Biochemist: The target is the carboxymuconolactone decarboxylase-like domain-containing protein from Mycobacterium.

Target sequence: MTSTPRTGTSLADAAPDVGAAQMRFQQVAYPGSVDIVTRELLRILSGQLSRCTICRNLRLNAAIDRGFDEAAVKYLEDPASSDLPAQQQVVLRLTKAFLTDPEAFGVADWAELRSYYSQDQVAELILDLVRFRPGSKLVVAAGLEPEDDELVYQ

Starting minibinder: SSEFIEVIKKAKKSHPDKIREIFRIFLIILGFDIDDEEFEEELEKSGLSEGVKEYVRAVFEYIKKFSKINSDDVEWYQSELKRLIKSR

Structural biologist: All structures and binding effects here are computed predictions, not measurements.

Biochemist: The first trial combines Y62H, I63K and L81M. Binder Tyr62 rests against target Val18, Phe25 and Pro134, Ile63 grazes target Val130 and Pro134, and Leu81 has no steady contact. Is tighter binding predicted?

Structural biologist: No, much weaker, with no reliable pose. Polar side chains probably suit this greasy patch poorly, though no substitution is tested alone.

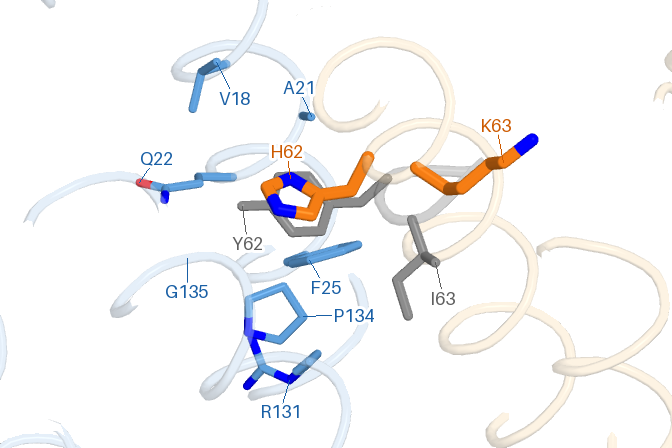
Y62H and I63K near target Val18, Phe25 and Pro134, with old side chains gray, new ones orange and target residues blue. Dashes in these pictures mark polar contacts in a single prediction; some don't hold up in repeat predictions, and the text doesn't count them.

Biochemist: Is predicted binding lost with E80N? Binder Glu80 makes no lasting contact.

Structural biologist: No, much is gained. Asn80 hydrogen-bonds to the backbone of target Phe98 and lies against Phe98 and Pro102, while binder Tyr77 and Leu81 also reach Phe98. The shorter, neutral amide probably lets this helix settle closer. This becomes the incumbent.

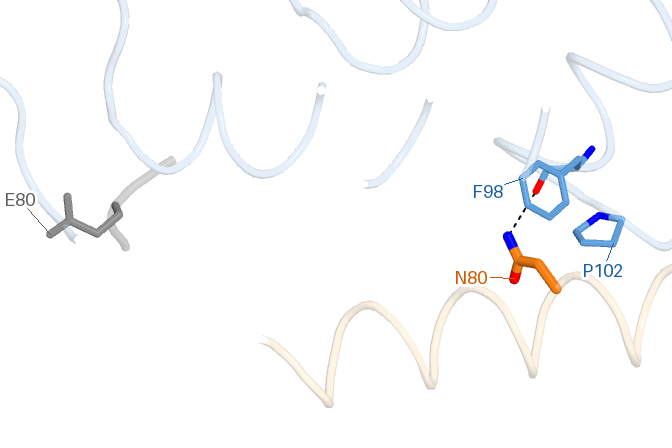
E80N beside target Phe98 and Pro102.

Biochemist: Would ordering R20E, F26L, Y55R and N80L give me a better binder? Binder Arg20 has no steady partner, Phe26 touches target Ile126, and Asn80 bonds to target Phe98. Tyr55 contacts target Val28, Ala29 and Leu127 and hydrogen-bonds to Asp128 and Arg131.

Structural biologist: No, a far worse one is predicted, without a credible pose. Losing both the ring at 55 and the amide at 80 may explain it.

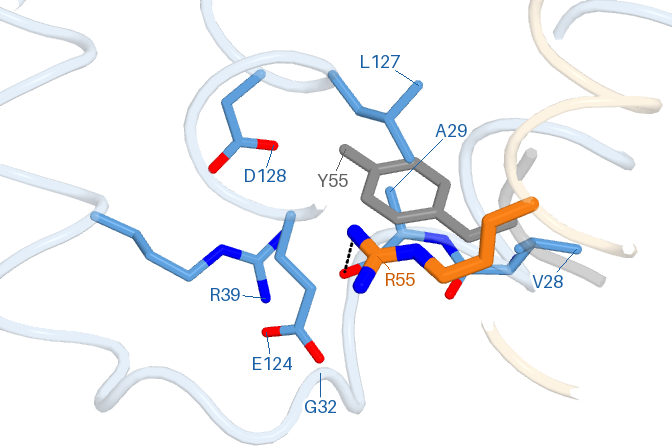
Y55R among target Val28, Arg39, Leu127 and Asp128.

Biochemist: Next, Y55R comes with L48D and R88I. Binder Leu48 skims target Asp120, and Arg88 shares a backbone hydrogen bond with target Val107. Is the modelled binding tighter?

Structural biologist: No, far weaker, again with no trustworthy pose. Besides the loss of binder Tyr55, Asp48 might repel target Asp120.

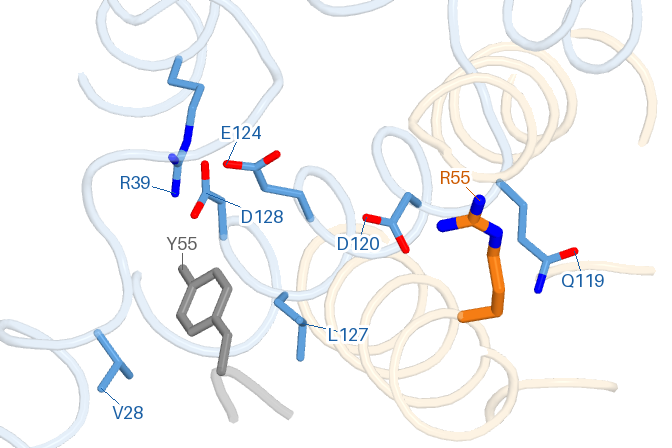
Y55R near target Glu124, Leu127 and Asp128, with the variant overlaid on the earlier pose.

Biochemist: Does predicted binding suffer with K18R, I69L and L84N? Binder Lys18 has no steady contact, Ile69 touches target Leu138, and Leu84 nestles among target Leu94, Phe98, Pro102 and Trp110.

Structural biologist: Yes, it declines, and the pose shifts. Binder Leu69 meets target Val18, while Arg18 and Asn84 find no stable partner. Giving up leucine in that hydrophobic cluster is the likeliest cost.

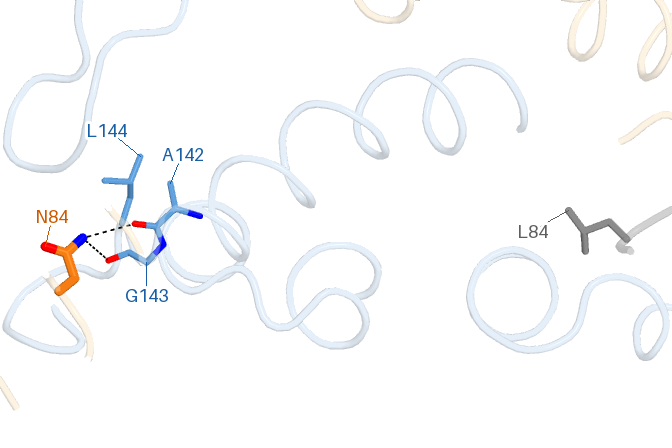
L84N with target Ala142, Gly143 and Leu144, the old binder overlaid on the new pose.

Biochemist: Should I order V52M, Y55N, K65G and D73E? Besides Tyr55, these replace binder Val52 on target Asp120, Lys65 on target Asp17 and Val18, and Asp73, salt-bridged to target Lys137.

Structural biologist: No, the prediction is much worse and yields no dependable pose. Asparagine lacks tyrosine's reach and broad surface, and glycine may destabilize the helix.

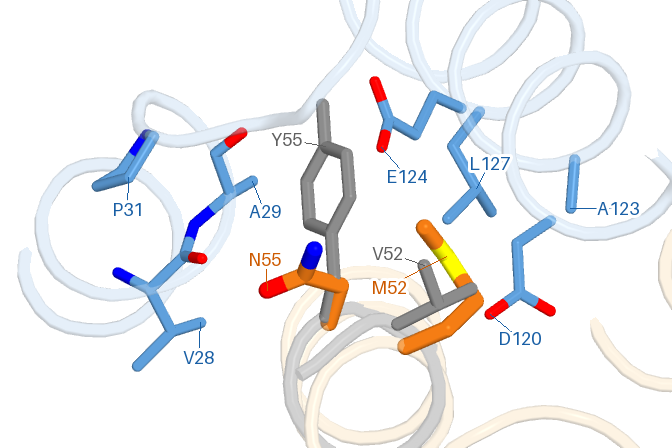
Y55N and V52M near target Pro31, Asp120 and Leu127.

Biochemist: Do Y62F and S87G tighten predicted binding? Binder Tyr62 still lies between target Val18, Phe25 and Pro134. Ser87 touches target Glu103 and hydrogen-bonds to the backbone of Phe105.

Structural biologist: Yes, and both carry forward. Binder Phe62 keeps the ring's contacts and adds target Leu138, while Gly87 only brushes target Glu103. The largely nonpolar site may prefer a ring without a hydroxyl, but either substitution could contribute.

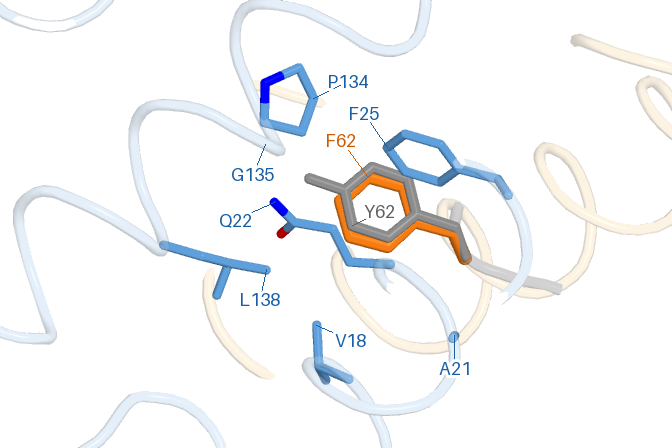
Y62F among target Val18, Phe25, Pro134 and Leu138.

Biochemist: Is binding expected to drop with G87A, at that glycine brushing target Glu103?

Structural biologist: Yes, it drops. Binder Ala87 presses on Glu103, and His15 loses target Val107. Since serine also belonged to a weaker design, this helix end may favor glycine's small size or flexibility.

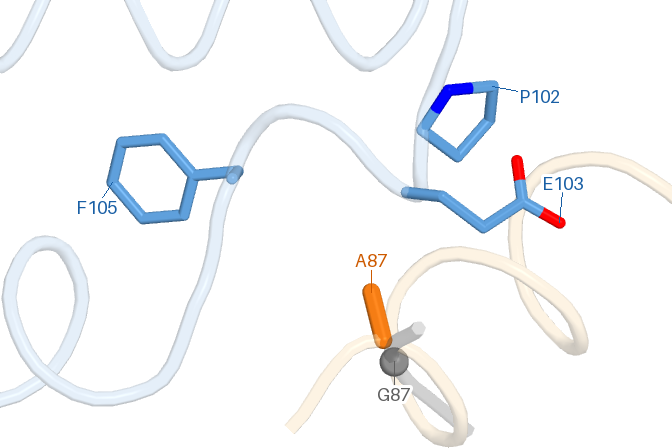
G87A beside target Pro102, Glu103 and Phe105.

Biochemist: Would E54Y, I63L and R83L be a better order? Binder Glu54 touches target Val28, Ile63 grazes target Val130 and Pro134, and Arg83 lies on target Pro102 and salt-bridges Glu103.

Structural biologist: No, a far worse one by prediction. Tyr54 keeps Val28, Leu63 meets Val130, and Leu83 retains the packing without the salt bridge. That loss may matter, but binder Lys86 now pairs with Glu103, so the contacts don't fully explain the fall.

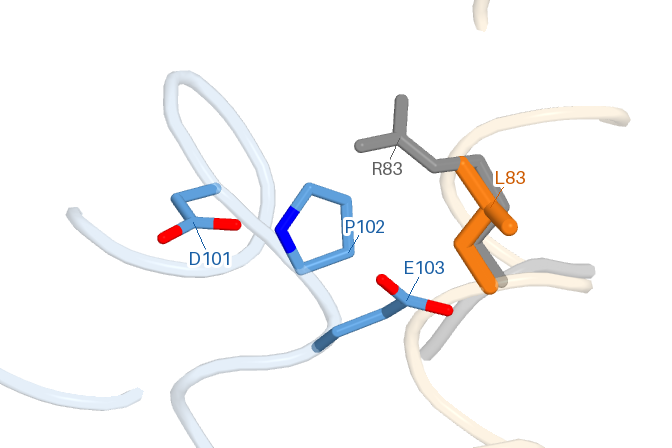
R83L near target Asp101, Pro102 and Glu103.

Biochemist: Is modelled binding tighter with F62Y and F66M? Both binder phenylalanines contact target Val18, Pro134 and Leu138.

Structural biologist: No, it is weaker. Binder Tyr62 loses Pro134 and Leu138, while Met66 keeps all three but loses target Lys137. That fits a preference for phenylalanine at 62, though methionine may share the blame.

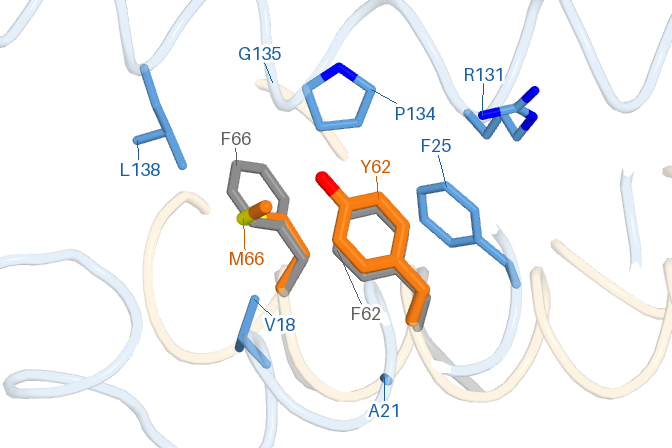
F62Y and F66M near target Val18, Pro134 and Leu138.

Biochemist: Is predicted binding lost with V52I, K65E, D73E and R88I? Binder Val52 touches target Asp120, Lys65 target Asp17 and Val18, and Arg88 barely reaches target Glu103. Binder Asp73 salt-bridges target Arg133 and Lys137.

Structural biologist: No, it's gained, giving a new incumbent. Ile52 adds target Pro31 and Glu124, Ile88 meets target Trp110, and Glu73 keeps the Arg133 bridge. Extra hydrophobic packing may outweigh placing Glu65 near the like-charged Asp17. D73E and R88I appeared in earlier failures, so a losing combination needn't condemn every member.

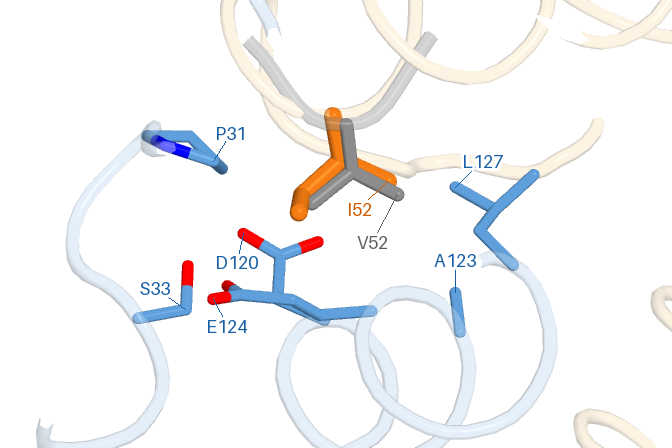
V52I near target Pro31, Asp120 and Glu124.

Biochemist: Would ordering Y55R, E61R and E65F improve on that? Binder Tyr55 now hydrogen-bonds to target Arg39, Asp128 and Arg131, Glu61 salt-bridges target Arg24, and Glu65 adjoins target Asp17 and Val18.

Structural biologist: No, a worse binder is predicted. Arg55 pairs with target Glu124 and bonds to the backbone of Pro31, but approaches the positive Arg39. Binder Arg61 and Phe65 lose steady contact. The new bonds apparently don't repay the lost ones.

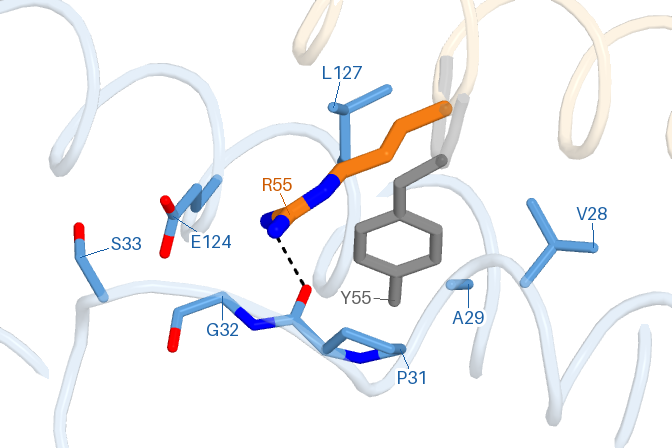
Y55R among target Pro31, Glu124 and Leu127.

Biochemist: What about P16Q, Y55D and E65Q? Binder Pro16 leans on target Arg114, with Tyr55 and Glu65 as before. Is tighter binding expected?

Structural biologist: No, far weaker, with no convincing pose. Aspartate at 55 would bring negative charge near target Glu124 and Asp128. Every replacement of Tyr55 so far has fared badly, though always alongside other substitutions.

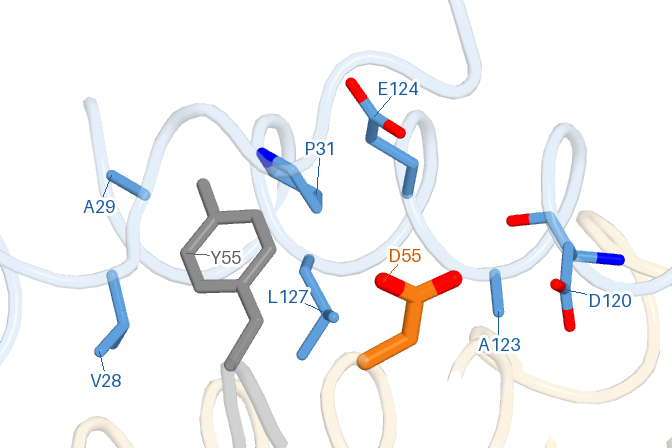
Y55D near target Asp120, Glu124 and Leu127, with the variant overlaid on the earlier pose.

Biochemist: Do H15K, V56T and Y77V cost predicted binding? Binder His15 skims target Gln119, Val56 touches target Leu127, and Tyr77 spans target Phe98, Val130, Arg133 and Pro134.

Structural biologist: No, it improves, and all three stay. Lys15 has no steady contact, Thr56 keeps Leu127, and Val77 keeps Val130 and Pro134. Binder Leu81 gains target Ile126, so less bulk at 77 may help the helix seat.

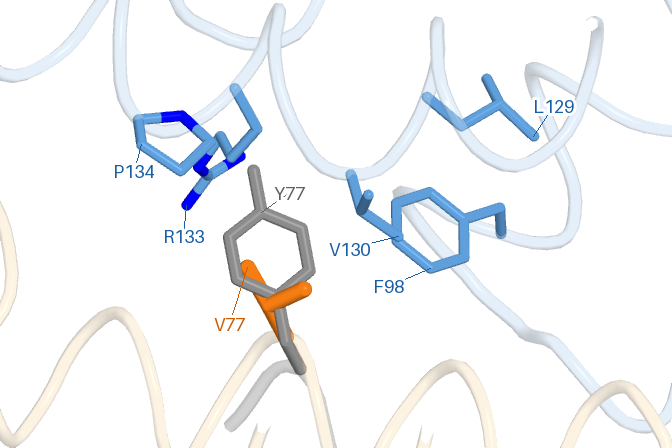
Y77V near target Phe98, Val130 and Pro134.

Biochemist: Would K9R, I28K and E75K be worth ordering? None of these binder positions steadily touches the target.

Structural biologist: Yes, a better binder is predicted, and they are kept. The new side chains make no steady contact either. Binder Leu84 gains target Ala97 and Ile63 loses target Pro134, which leaves the improvement unexplained.

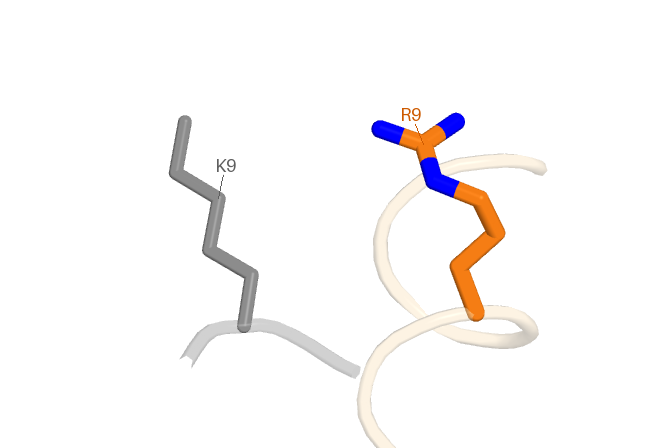
K9R, with no target residue near enough to draw.

Biochemist: Which design is best overall?

Structural biologist: That one, predicted to bind far better than the start, with a confidently modelled interface: SSEFIEVIRKAKKSKPDKIREIFRIFLKILGFDIDDEEFEEELEKSGLSEGIKEYTRAVFEFIKEFSKINSDEVKWVQSNLKRLIKGI

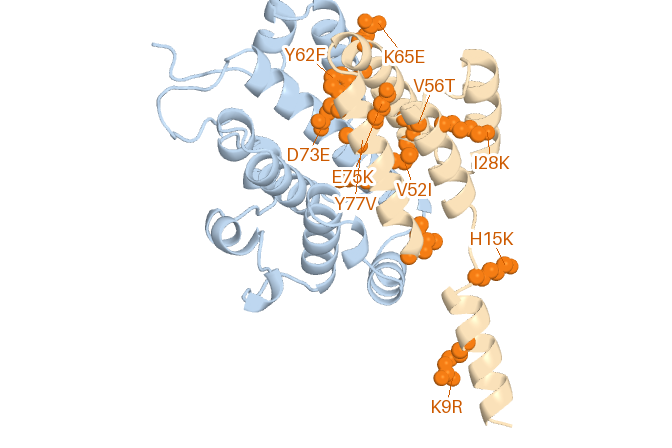
The final complex, with the target pale blue, the binder pale orange and side chains that differ from the start as orange spheres.

Biochemist: What does this target want from a binder?

Structural biologist: The predictions favor hydrophobic packing supported by well-placed polar bonds. Binder Tyr55 covers target Leu127 while bonding to Arg39, Asp128 and Arg131. Binder Phe62 and Phe66 meet target Pro134 and Leu138, Phe23 and Phe26 meet target Ile126, and Leu84 and Ile88 meet target Trp110, with Ile52 against target Pro31.

Single substitutions support two choices: a small neutral amide, Asn80, to bond with the backbone of target Phe98, and glycine over alanine at 87. The favored designs also keep binder Glu61, Glu73 and Arg83 opposite target Arg24, Arg133 and Glu103. On the less certain evidence of combined substitutions, avoid replacing Tyr55, making positions 62, 63 or 84 polar, or removing the charge at 83.